# Tuning a minibinder against an ArsR/SmtB family transcription factor

The target was an ArsR/SmtB family transcription factor from Bacillaceae.

Target sequence: MYMQIERFNDGAEVLKVLAHPTRIALVNFMIEKGPVNVTTLYEAFGMPQSTISQHLSRLKSVKIVSGTRRGLEIYYEVKDKRVENILNAVVSA

Starting binder: QNLFGFTEEEIEEVEEEFDEEDLEFYLNNGFGAREFRKLKRAFHRGDEEEFTRIFDKGYEKAAKQDPDFDEDDKRFNKKLLLAQLKAMANQ

Every structure here was predicted, and every verdict on binding was computed from those structures rather than measured.

## Binder helices 2 and 5

The F25L variant looked like neither a better nor a worse predicted binder than its parent, the starting design. The mutation traded an aromatic ring in helix 2 for a smaller aliphatic side chain. Neither version could be placed reliably on the target, so we had no contacts to compare, and F25 stayed.

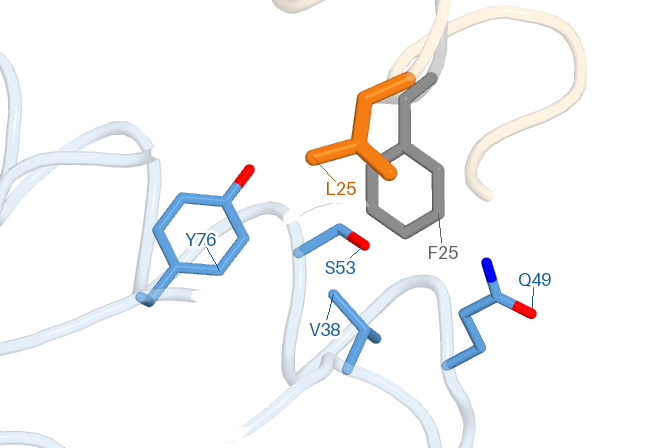
F25L near target V38, Q49, S53 and Y76, with the old side chain in gray, the new one in orange and target residues in blue. These views use one predicted model apiece and draw its polar contacts as dashes; the text goes by what most predictions agree on, which may be fewer bonds.

With F76P, the binder was predicted to engage the target less readily. The pose was still uncertain, so contacts could not tell us why. But position 76 lay in helix 5, and proline, which lacks a backbone NH, may have disrupted that helix. We kept F76.

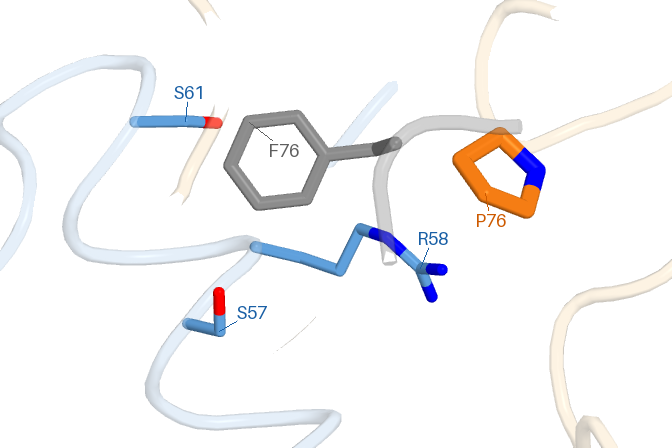
F76P beside target S57, R58 and S61.

Under D22E, predicted binding was better. Now a credible pose appeared, with E22 in helix 2 resting against target I74 and hydrogen bonding to target Y76. Glutamate carries the same charge as aspartate, but it reaches one methylene farther and is more comfortable in a helix. Either property may have helped. This variant became the parent.

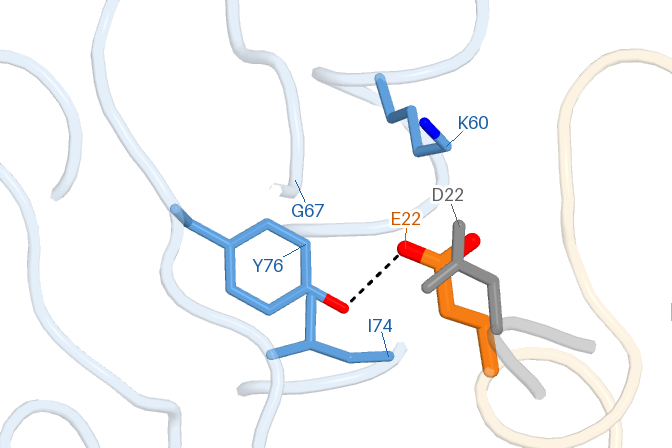
D22E with target K60, G67, I74 and Y76.

E22W against that parent gave the predicted advantage to the parent. The contacts with target I74 and Y76 gave way to an uncertain pose again. So a bigger side chain was not enough: the site seemed to prefer a long, flexible acid to either a short one or a bulky ring. E22 stayed.

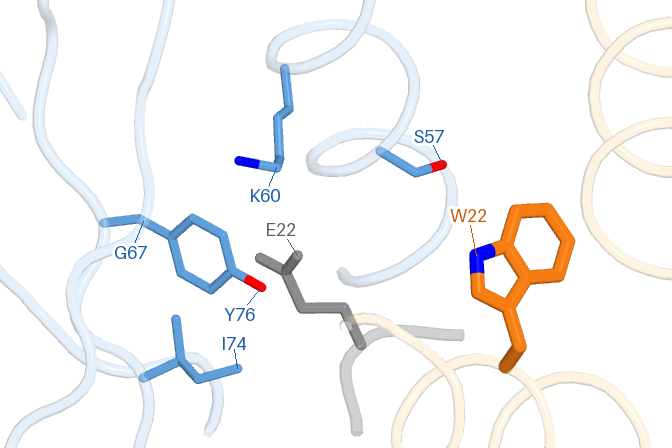
E22W laid onto the earlier design's pose, with target S57, K60, G67, I74 and Y76.

## The loop after helix 2 and its neighbours

N29G+G30I was worth a look, because it greatly improved predicted binding. In the parent, loop residue N29 had leaned on target S50, while G30 only grazed it. Afterwards, G29 was the one grazing S50, and I30 lay against target Q54.

The whole pose moved as well. Binder Y26 gave up its packing on target Q54 for a backbone hydrogen bond to that residue, and it now both pressed against and hydrogen bonded to target Y76. Binder E22 lost its bond to Y76, and binder D66 lost one to target H20. Moving the glycine may have let the loop turn differently while isoleucine supplied nonpolar surface, but we could not credit either mutation alone. Both went into the new parent.

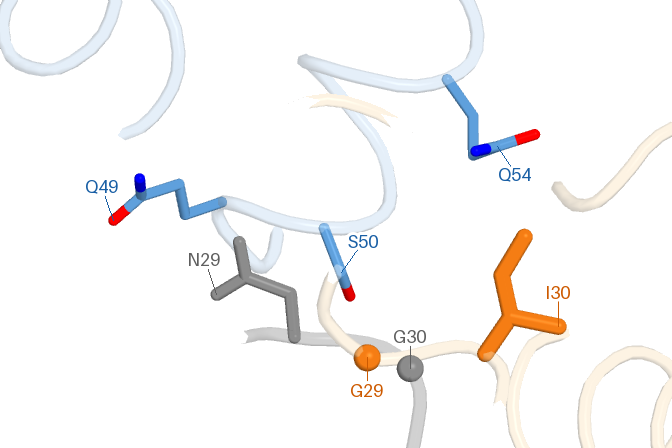
N29G+G30I beside target Q49, S50 and Q54.

Engineered into that parent, Y26L loosened predicted binding. From helix 2, the tyrosine had covered target S53, S57 and Y76. Leucine still reached the two serines, but the contacts with Y76 and the backbone bond to target Q54 disappeared. Binder E22 recovered its bond to Y76, evidently without making up the loss. The site appeared to reward tyrosine's combination of a broad ring and a hydroxyl, so Y26 stayed.

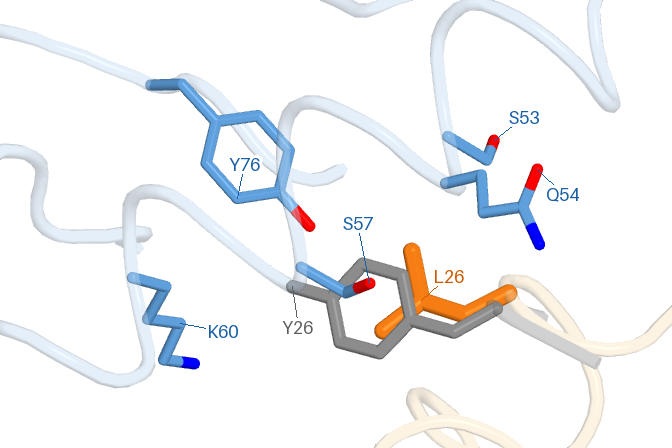
Y26L among target S53, Q54, S57, K60 and Y76.

## Helix 5 and the loops of the binder

The L80F variant looked like a far worse binder than the parent in the predictions. L80, in helix 5, had only brushed target S57, and phenylalanine merely brushed S57 and S61. Yet the pose shifted. Binder F18 came off target S61, binder F25 came off target S53, and the salt bridge to target K63 passed from binder E17 to E15. Perhaps the ring was too bulky to let the surrounding residues sit as before. We kept leucine.

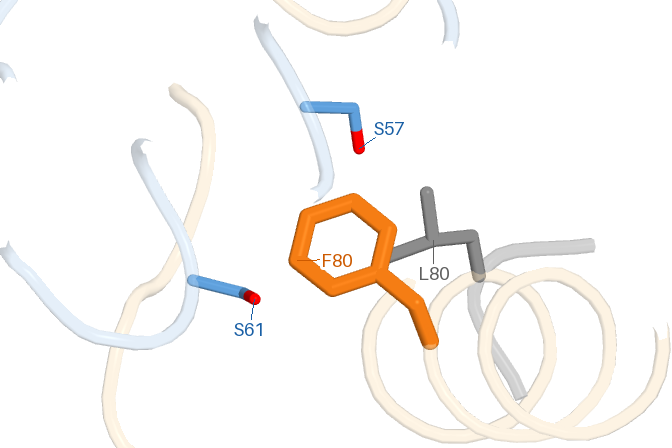
L80F next to target S57 and S61.

Carrying N28Q+D68G, the binder was expected to bind much less readily. Both positions lay in loops. N28 had made only a glancing contact with target S50, and Q28 made no lasting one. D68 had done much more, hydrogen bonding to target T22 and H55 and nestling against T22 and T51. Glycine retained only the backbone bond to target H20. Losing the aspartate was the likelier cause, though the mutations were never separated. Neither was kept.

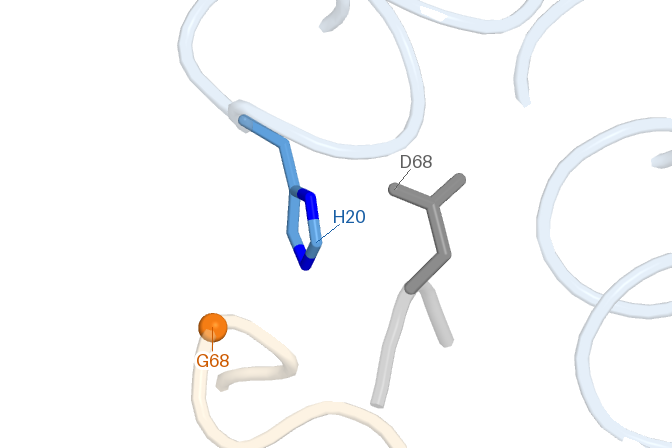
D68G near target H20, with the old binder laid onto the new pose.

Under A87L, predicted binding was essentially unaffected. Neither alanine nor leucine at this helix 5 position made steady contact with the target, so the extra nonpolar surface presumably had nothing to meet. The parent stood.

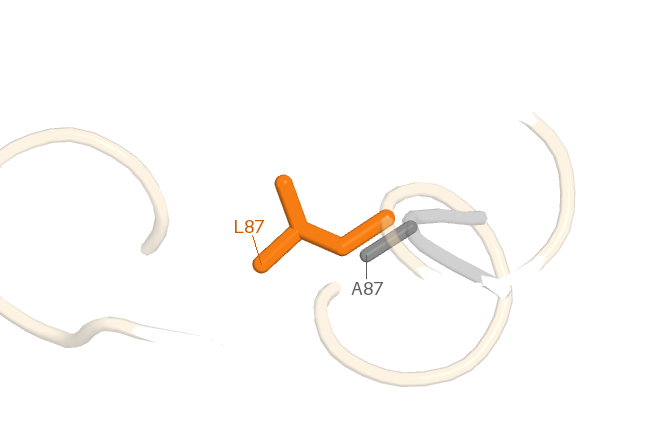
A87L, with no target residue close enough to be drawn.

L80V against the parent gave the predicted advantage to the parent. Valine lost even the light touch on target S57. Elsewhere, binder F18 left target S61, binder F25 left target V38, and binder Y26 lost its backbone bond to target Q54. Both a larger and a smaller residue had now fared worse at position 80, which suggested that leucine's shape supported the contacts around it. L80 stayed.

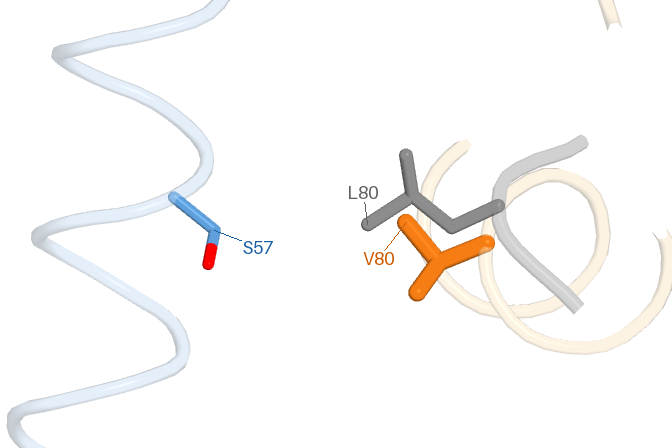
L80V beside target S57.

## Around target T51 and Q54

A62F was worth a look, because it improved modelled binding. Alanine in helix 4 had made no lasting contact, whereas phenylalanine spread across target S50, T51 and Q54. Nearby, binder Q65 took over from D66 in hydrogen bonding to T51, and D66 bonded to target H55 instead. Those target residues are polar, but their carbon atoms still offer a surface to cover, and the ring probably filled space that alanine had left open. This variant became the parent.

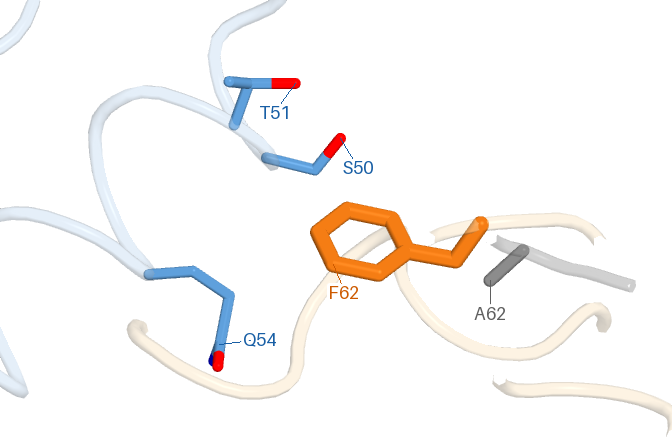
A62F against target S50, T51 and Q54.

Introduced into the new parent, N77Y weakened predicted binding. From helix 5, N77 had hydrogen bonded to target Q54. Tyrosine simply leaned on that residue, and binder I30 lost its own contact there. A small amide seemed to suit this spot, where another ring may have crowded the surroundings of Q54. We retained N77.

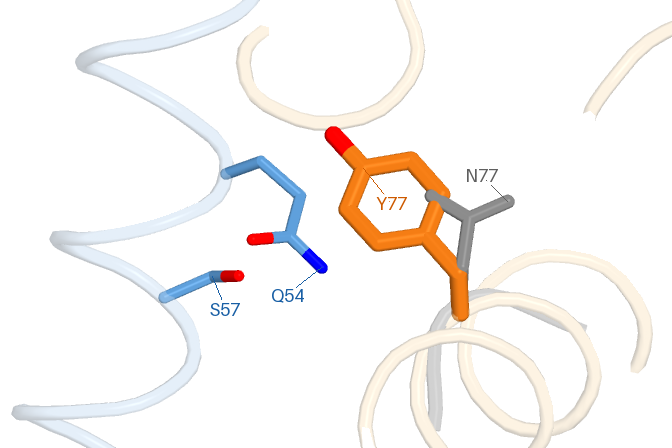
N77Y with target Q54 and S57.

## Near target K60, K63 and R69

The E21D variant looked about as good a predicted binder as the parent. E21, in helix 2, had formed a salt bridge with target R69, and the shorter aspartate made no steady contact. That bridge apparently contributed little, as is common for charge pairs exposed to water. E21 stayed.

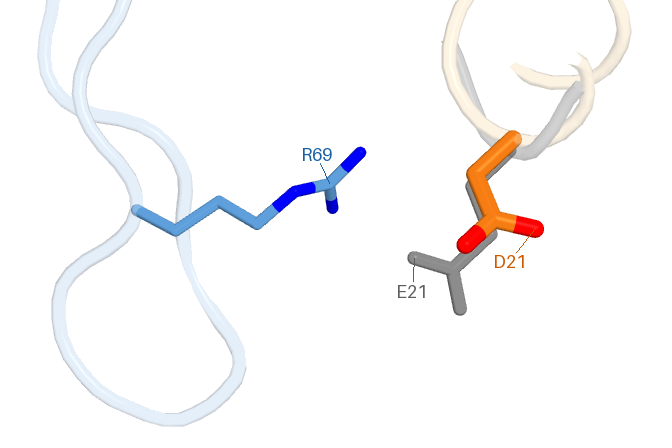
E21D near target R69.

With E17L, the binder was predicted to engage the target much as before. E17, in helix 1, had made a backbone hydrogen bond to target K60 and a salt bridge with K63. Leucine lost both and settled against target S61. The new packing may have offset the loss, or neither arrangement mattered much. The parent was unchanged.

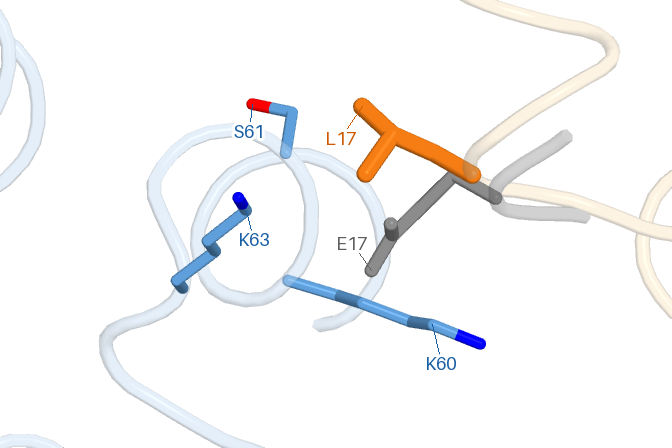
E17L with target K60, S61 and K63.

## Binder loops and helix 1

Under F69I, predicted binding was far worse. This loop phenylalanine had lain across target T51, Q54 and H55, while isoleucine only skimmed H20 and Q54. The effects spread: binder Y26 lost its backbone bond to Q54 and its contact with target S57, and binder F18 left target S61. Being hydrophobic was evidently not enough here, and the flat ring probably helped seat the whole binder. F69 stayed.

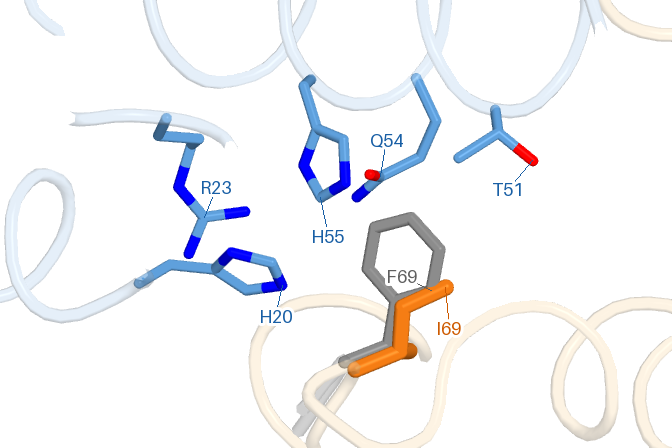
F69I among target H20, R23, T51, Q54 and H55.

L3I+E17L against the parent was, in predicted binding, a tie. Position 3, in a loop, made no lasting target contact with either side chain. L17 again exchanged the salt bridge with target K63 for contact with S61, this time keeping the backbone bond to K60. That agreed with E17L alone, and neither mutation was carried forward.

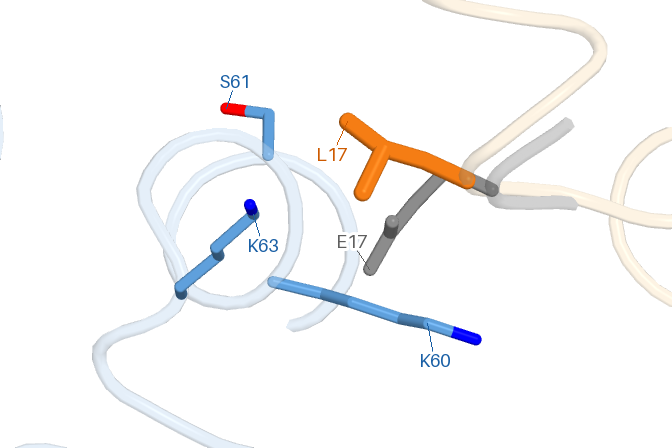
E17L, from the double variant, with target K60, S61 and K63.

## What this target wants

The best design overall was D22E+N29G+G30I+A62F, which had a confidently modelled interface and far better predicted binding than the start.

Its sequence: QNLFGFTEEEIEEVEEEFDEEELEFYLNGIFGAREFRKLKRAFHRGDEEEFTRIFDKGYEKFAKQDPDFDEDDKRFNKKLLLAQLKAMANQ

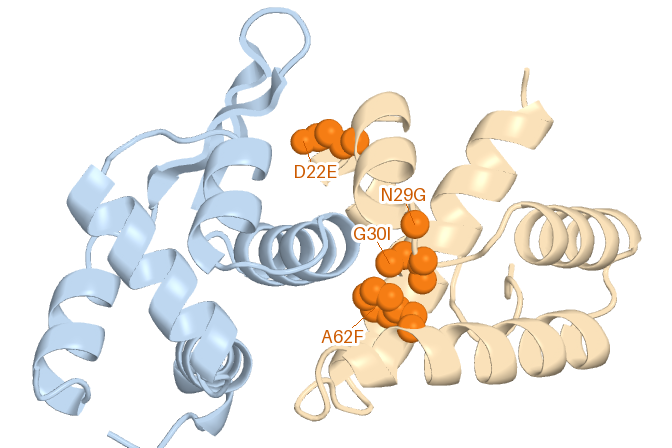
The whole final complex, with the target in pale blue, the binder in pale orange and side chains that differ from the start as orange spheres.

The predictions favored aromatic side chains along the target helix around Q54. Binder Y26 covered target S53, L56 and S57 and hydrogen bonded to target Y76. Binder F62 and F69 shared the surface around target T51 and Q54, and binder F76 lay over target S57, R58 and S61. They also favored a small amide at binder position 77, leucine at 80, and glycine followed by isoleucine at 29 and 30.

Around that centre, the favored design set acids against the target's basic residues. Binder E22, which outperformed both aspartate and tryptophan, ended up paired with target K60. Binder D72 met target K16, and binder D73 met target R23 and R58, although those two acids were never varied. Binder D68 also looked worth keeping, while the salt bridges from E17 and E21 seemed dispensable.

The predictions argued against replacing the rings at binder positions 26 and 69 with aliphatic side chains, putting proline at 76, adding large rings at 22, 77 or 80, or shrinking L80 to valine. Added bulk was favored where it could cover unoccupied target surface, as at 62, and made no appreciable difference out of the target's reach, as at 87.